# Designing a nanobody against a bS18-alanine N-acetyltransferase

The target is the [ribosomal protein bS18]-alanine N-acetyltransferase of an Oscillospiraceae bacterium.

Target sequence: MHSNHIEALARLEEECFSEPWSFESLANELYNPIAVFYVAEFDGEVCGYAGMHHIVDECYVTNIAVTKKHRRKGVATHLLKKLIAYAKEHDCSLITLEVRKSNTAAIGFYESNGFETEGERRDFYRNPTENALIMTLRF

Starting nanobody, numbered sequentially along the chain: QVQLVESGGGLVQAEGSLRLSCLVSGDIGSIYSMGWYRQAPGKQREFVARIIPSGGLVYADSVRGRFTISKDNSKKTLYLQMGSLQPEDTAVYYCRLLSLTEYWGQGTQVTVSS

Structure prediction before any mutation:
């Protein structure tokens, strides 16, 4: 991820999430030594991104987002596979993420990629308030 | 610089309870994973429970419903409340912290008698 992507990522965050990361938070992640990011572009336009924190042998997904225009075209699958490949290359033991309990499409997407629900966190999300499922892919 | 010190182990009868503590000293930053592992004699060290960086709680199937992991940030202490203890829970219990590097405590023995 480069600094010239940050503004486009901030707009994507606002499109995709009720509690988006700010421009400043995204910019700070550029310098975070544990942050791993992949940006997907189509015709020079950012169409999606994925990020995670690499903590020794564990990876924790921060966000996976795809613009509405490019959804259901394999972008999210490609981005997730890049995160998985990174984790394998660095001998990680797992990838873990949170997802809204009501987001059955995302849950199904993660299950089809080998993730399993391991827990639930009450009232993790806001606007609206909602529980998160904690899903993990173990290697 | 970071140190983990476990306490609270001991001998308890089956169906009993214990509360383990792990005192964290040093600077661990804001993004980390903390958890408990255990090792019974002759077995490999196994996962028990962890608190992920977002604050979510994850448990091994063998302890779900019986054990509770928690932390107190003001005391810099990780806890494992163990209930309905059985002889197969007998092990040395280790505190683990992952940040920029991995840290382990020295362990505390838990022995569950029948």
């Amino acid at each position: 991820m480069h600094s010239n992507h940050i503004e486009a990522l901030a707009r994507l965050e606002e499109e995709c999430f009720s509690e988006p990361w700010s421009f400043e938070s995204l910019a700070n992640e550029l310098y975070n030594p544990i942050a791993v990011f992949y940006v997907a572009e189509f015709d020079g336009e950012v169409c999606g991104y994925a990020g995670m924190h690499h903590i020794v042998d564990e990876c924790y997904v921060t966000n996976i987002a795809v613009t509405k225009k490019h959804r259901r075209k394999g972008v999210a699958t490609h981005l997730l596979k890049k995160l998985i490949a990174y984790a394998k290359e660095h001998d990680c033991s797992l990838i873990t993420l949170e997802v809204r309990k009501s987001n059955t499409a995302a849950i199904g997407f993660y299950e089809s990629n080998g993730f399993e629900t391991e827990g639930e966190r009450r009232d993790f999300y806001r606007n609206p308030t909602e529980n998160a499922l904690i899903m993990t892919l173990r290697f | 610089q970071v140190q983990l010190v476990e306490s609270g182990g001991g001998l308890v009868q089956a169906e009993g309870s214990l509360r383990l503590s792990c005192l964290v000293s040093g600077d661990i930053g804001s993004i980390y994973s903390m958890g408990w592992y255990r090792q019974a004699p002759g077995k490999q060290r196994e996962f028990v429970a962890r608190i992920i960086p977002s604050g979510g709680l994850v448990y091994a199937d063998s302890v779900r419903g019986r054990f509770t992991i928690s932390k107190d940030n003001s005391k810099k202490t990780l806890y494992l409340q163990m209930g309905s203890l059985q002889p197969e829970d007998t092990a040395v219990y280790y505190c683990r912290l992952l940040s920029l590097t991995e840290y382990w405590g020295q362990g505390t023995q838990v022995t569950v008698s029948s």

All structures and binding outcomes here are computed predictions, and none has been measured experimentally.

## CDR3 and the target's acidic pair

The first variant puts asparagine in place of Leu98, a CDR3 residue that rests against target Val56 and Glu58. The mutation is predicted to improve binding, and this becomes the working design. Asn98 still touches Val56 and hydrogen-bonds to target Asp57 and Glu58, so an amide probably suits this acidic patch better than a hydrocarbon. Binder Arg50 also shifts, trading its bonds to target Tyr60, Thr96 and Glu118 for a salt bridge with Glu58.

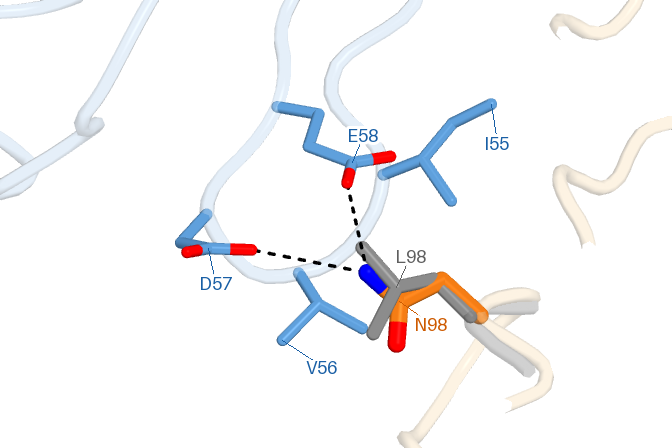
Asparagine (orange) in place of Leu98 (gray), with target Ile55, Val56, Asp57 and Glu58 in blue. Here and below, any dashes link polar atoms that lie close in one sampled model; the text follows the consensus of the predictions, so the two can differ.

## CDR2, its neighboring loops and the target's strands

Next come arginine in place of Gly56, phenylalanine in place of Leu100 and arginine in place of Thr101. Gly56, in CDR2, grazes target Arg121 and Ile134; both CDR3 residues brush target Val56, and Leu100 also reaches target Pro33 and Ile34. Predicted binding is greatly reduced. The calculation finds no reliable placement for the nanobody, and the loss cannot be assigned to any one mutation.

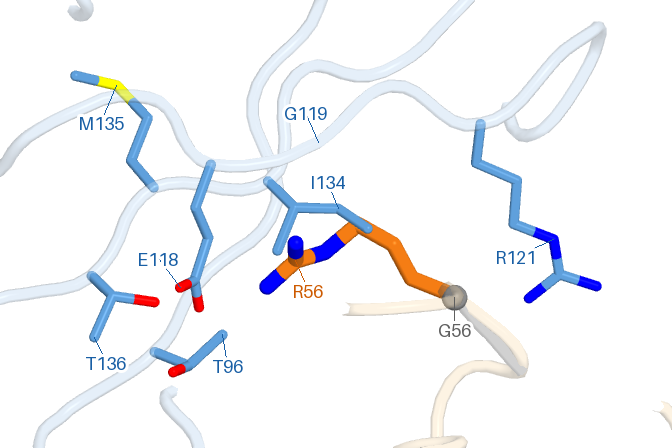
Arginine in place of Gly56, overlaid on the earlier pose near target Glu118, Arg121 and Ile134.

Phenylalanine in place of Pro53 alters a CDR2 residue lying against target Tyr60. The calculation strongly disfavors it and yields no dependable complex. Proline's compact ring may both shape the loop and fit a space too small for a phenyl group.

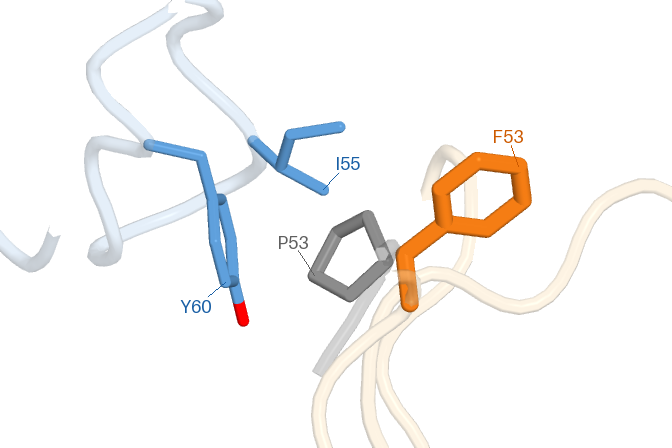
Phenylalanine in place of Pro53, with target Ile55 and Tyr60.

Another variant combines leucine in place of Ile31, arginine in place of Ile52 and tyrosine in place of Gly55. In CDR1, Ile31 contacts target Ile34; in CDR2, Ile52 sits against target Tyr60 and Ile134, while Gly55 skims target Arg121. This combination is predicted to bind far more weakly. Its docking is uncertain; a charge at the hydrophobic Ile52 contact is a plausible cause, though the other mutations may contribute.

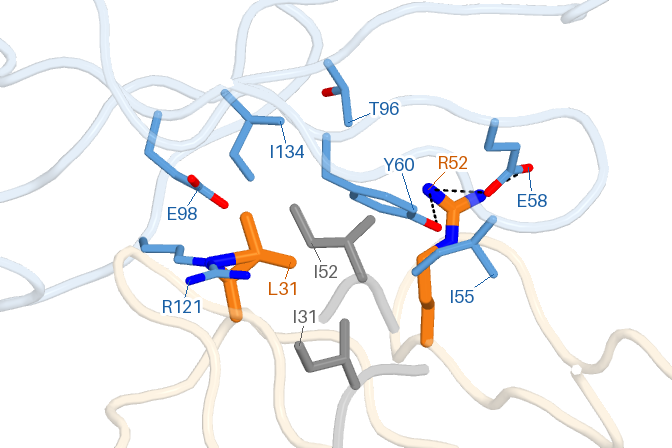
Arginine in place of Ile52 and leucine in place of Ile31, with target residues including Ile55, Tyr60 and Ile134.

Leucine in place of Val58 lengthens a CDR2 side chain that leans on target Glu118 and Ile134. The change is predicted to impair binding. Leu58 keeps only the Glu118 contact, and binder Arg96 loses its salt bridge to target Glu58. The shorter valine seems to fit this surface better.

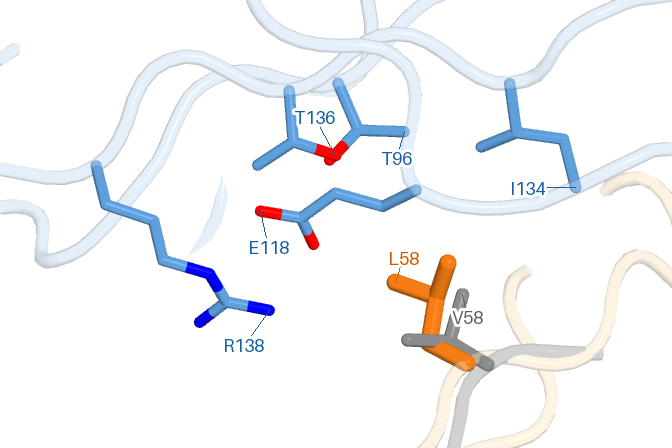
Leucine in place of Val58, near target Glu118, Ile134 and Thr136.

Serine in place of Gly56 is then tested with asparagine in place of Val58 and phenylalanine in place of Leu100. Val58 has its contacts with target Glu118 and Ile134, while Gly56 lies loosely by target Arg121 and Ile134, and Leu100 by target Pro33, Ile34 and Val56. The variant is heavily disfavored by the calculation. No trustworthy arrangement emerges, so lost valine packing is only one possible explanation.

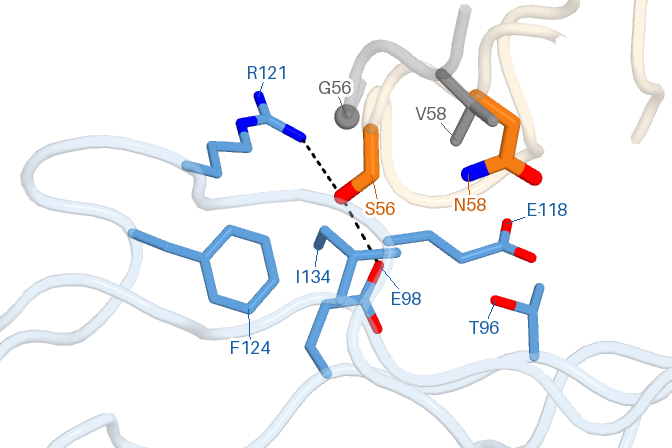
Serine in place of Gly56 and asparagine in place of Val58, near target Glu118, Arg121 and Ile134.

The following variant carries leucine in place of Pro53, glutamine in place of Gly55 and glycine in place of Ser99. The proline meets target Tyr60, Gly55 lightly touches target Arg121, and Ser99 in CDR3 just reaches target Ile55 and Val56. Predicted binding falls sharply, and the complex is poorly defined. Removing a proline and introducing a glycine could loosen both loops, but the effects are not separated.

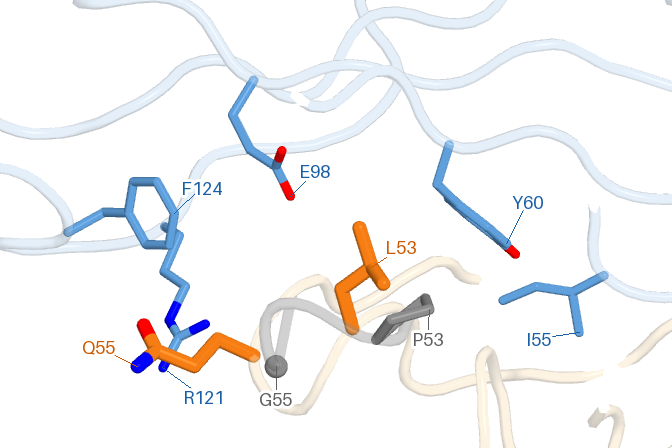
Leucine in place of Pro53 and glutamine in place of Gly55, overlaid on the earlier pose near target Tyr60 and Arg121.

Alanine in place of Gly55, isoleucine in place of Val58 and threonine in place of Leu100 come together. They alter, respectively, a glancing contact with target Arg121, the packing against target Glu118 and Ile134, and light contacts around target Ile34 and Val56. The set is predicted to impair binding severely. Without a credible docking the cause stays open, although every variant replacing Val58 has fared worse.

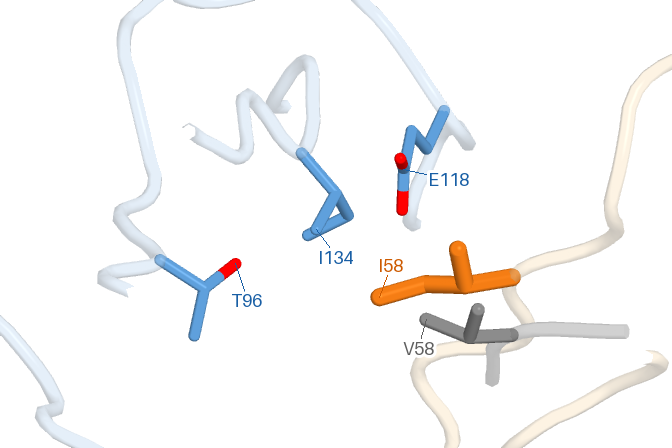
Isoleucine in place of Val58, with target Thr96, Glu118 and Ile134.

## CDR1 and the target's Ile34 loop

The working design, still carrying only the Asn98 mutation, now receives phenylalanine in place of Ile31, which lies against target Ile34. This variant is predicted to bind more tightly and is carried forward. Phe31 itself makes no persistent target contact, but neighboring binder Tyr32 settles onto target Ile34 and Ile55, while binder Asn98 loses its hydrogen bond to target Asp57. The benefit may be indirect, through the way CDR1 sits.

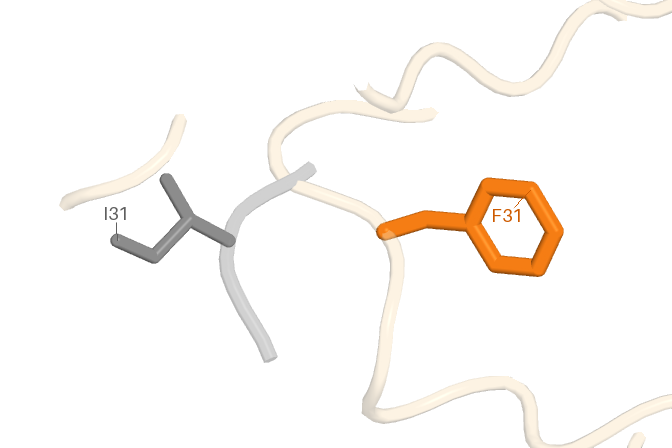
Phenylalanine in place of Ile31, with the binders superposed and no target residue near enough to draw.

## The edges of CDR3 and the length of CDR2

Glycine in place of Leu57 is combined with arginine in place of Thr101 and aspartate in place of Glu102. Leu57 grazes target Gly119 and Ile134; Thr101 brushes target Val56, which Glu102 contacts more fully. The calculation strongly disfavors the combination. It gives no reliable geometry, so contacts cannot explain the result.

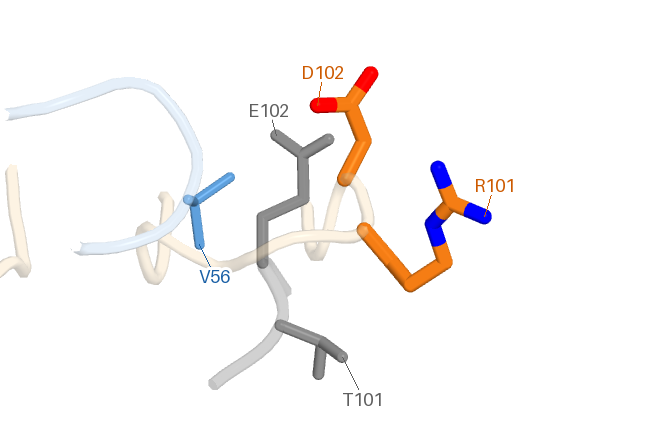
Arginine in place of Thr101 and aspartate in place of Glu102, overlaid on the earlier pose beside target Val56.

Leucine in place of Ile52 moves just one methyl group in the side chain lodged against target Tyr60 and Ile134. Predicted binding is much reduced, and the nanobody has no convincing position. Since size and hydrophobicity hardly change, this site probably depends on isoleucine's particular shape.

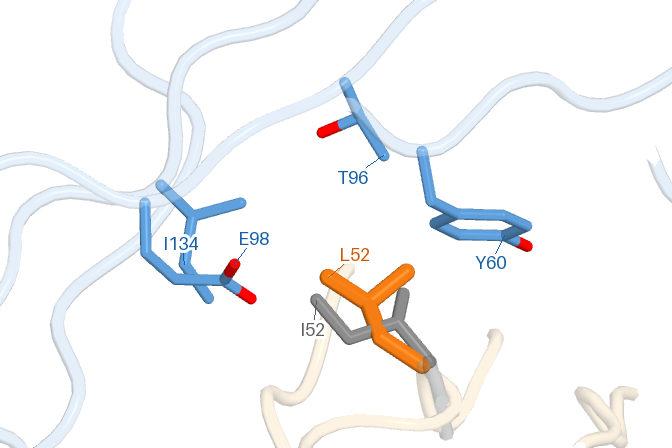
Leucine in place of Ile52, with target Tyr60, Thr96, Glu98 and Ile134.

The next variant has serine in place of Tyr59, glutamate in place of Leu100 and valine in place of Glu102. Tyr59, in CDR2, scarcely reaches target Glu118, Leu100 skims target Ile34 and Val56, and Glu102 rests on that same valine. The calculation favors this variant, and all three mutations enter the working design.

Ser59 forms a main-chain hydrogen bond with the backbone of target Glu118, whereas Glu100 and Val102 touch the target only lightly. Binder Phe31 now meets target Ile34 as binder Tyr32 lets go, and framework Phe47 contacts target Arg138. Binder Arg50 stops packing against target Glu58 and regains its hydrogen bond to target Tyr60. A smaller residue at position 59 may let the nanobody seat better against the strand, though this variant alone cannot apportion credit.

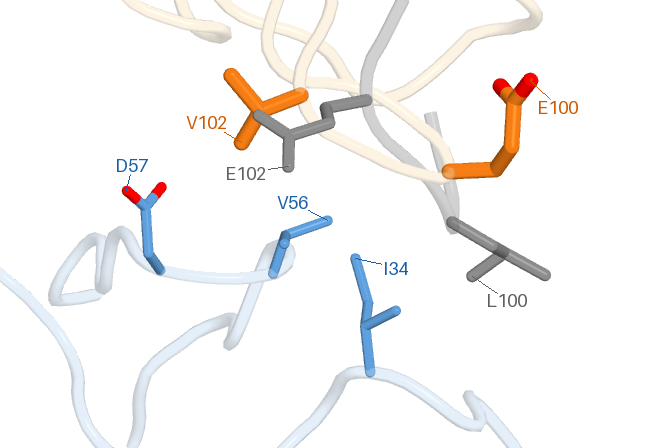
Valine in place of Glu102 and glutamate in place of Leu100, with target Ile34, Val56 and Asp57.

## The contacts at target Glu118 and Ile34

Methionine in place of Ser59 changes the residue whose backbone pairs with target Glu118. The variant is predicted to bind more weakly. The backbone hydrogen bond survives, so the contacts do not explain the loss; perhaps a longer side chain is harder to accommodate.

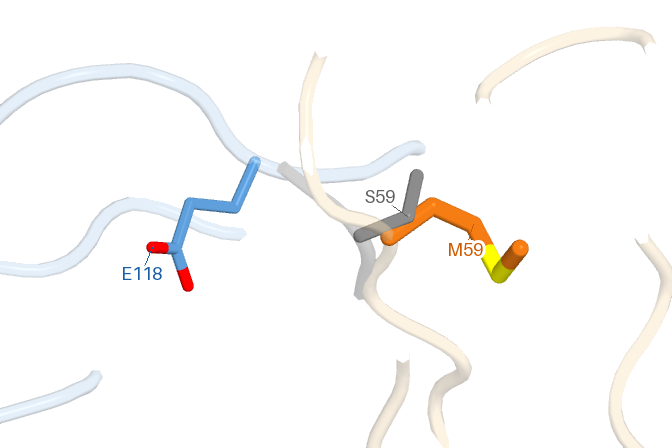
Methionine in place of Ser59, beside target Glu118.

Asparagine in place of Phe31 removes a ring that now lies against target Ile34 and His53. Predicted binding is essentially unchanged, and the working design keeps phenylalanine. Asn31 holds the Ile34 contact without the one to His53, suggesting that an aromatic ring is dispensable here in this background.

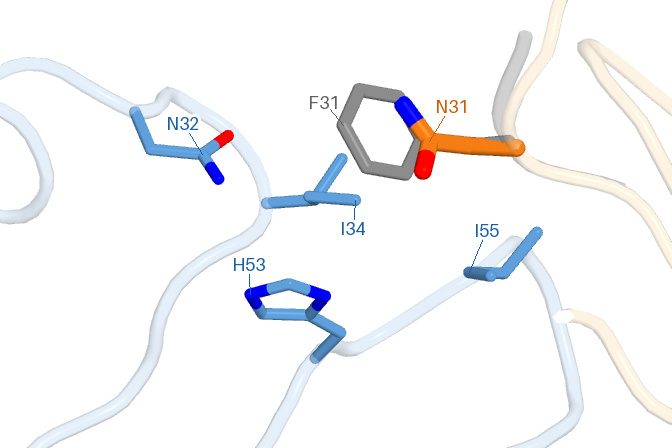
Asparagine in place of Phe31, with target Asn32, Ile34, His53 and Ile55.

Tyrosine in place of Ser59 returns the starting residue to the backbone pairing with target Glu118. This is predicted to impair binding greatly. The hydrogen bond again persists, so it cannot by itself account for serine's advantage. The reversion does show that Ser59 matters in this design, and the order of serine, then methionine, then tyrosine suggests a growing penalty for bulk.

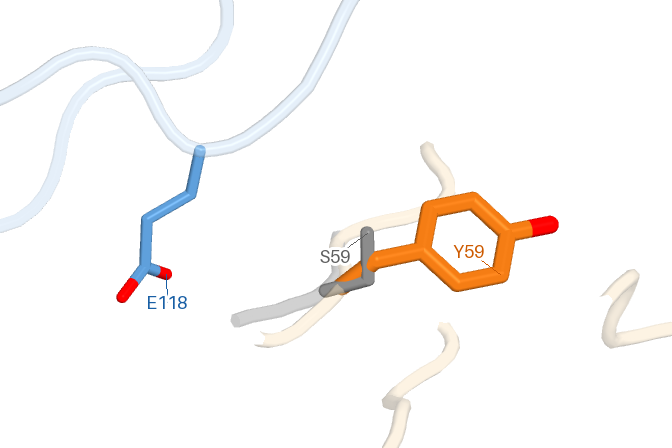
Tyrosine in place of Ser59, beside target Glu118.

## The interface as a whole

The best design carries Phe31, Ser59, Asn98, Glu100 and Val102. It is predicted to bind far more tightly than the starting nanobody, with a confidently modelled interface.

Its sequence: QVQLVESGGGLVQAEGSLRLSCLVSGDIGSFYSMGWYRQAPGKQREFVARIIPSGGLVSADSVRGRFTISKDNSKKTLYLQMGSLQPEDTAVYYCRLNSETVYWGQGTQVTVSS

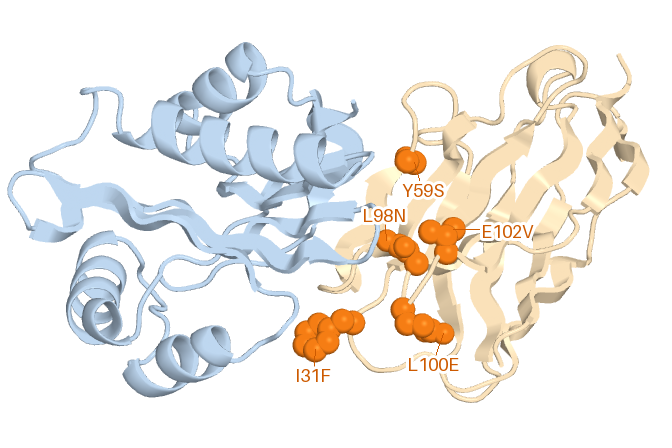
The whole final complex, with the target pale blue, the binder pale orange and side chains that differ from the start as orange spheres.

The predictions favor a binder that fits CDR2 closely onto the target's strands. Binder Ile52 and Pro53 cover target Tyr60, and binder Ile52 and Val58 meet target Ile134; these positions appear to need compact hydrophobic side chains of just those shapes. Around them, binder Arg50 hydrogen-bonds to target Tyr60 and Thr96, and binder Ser54 to target Glu98 and Arg121. A small serine is preferred at binder position 59, beside target Glu118, which framework Arg64 also engages.

At target Asp57 and Glu58, the models favor polar partners. Binder Arg96 forms salt bridges with both, and binder Ser33 and Asn98 hydrogen-bond to the glutamate, although only position 98 was varied. Binder position 31 is more permissive, accepting phenylalanine or asparagine, and the separate value of binder Glu100 and Val102 is unknown.

The predictions argue against bulk at binder positions 53 and 59, and against leucine at 52, 58 or 98. Keeping binder Gly55 and Gly56 is a reasonable precaution, though they were replaced only alongside other mutations.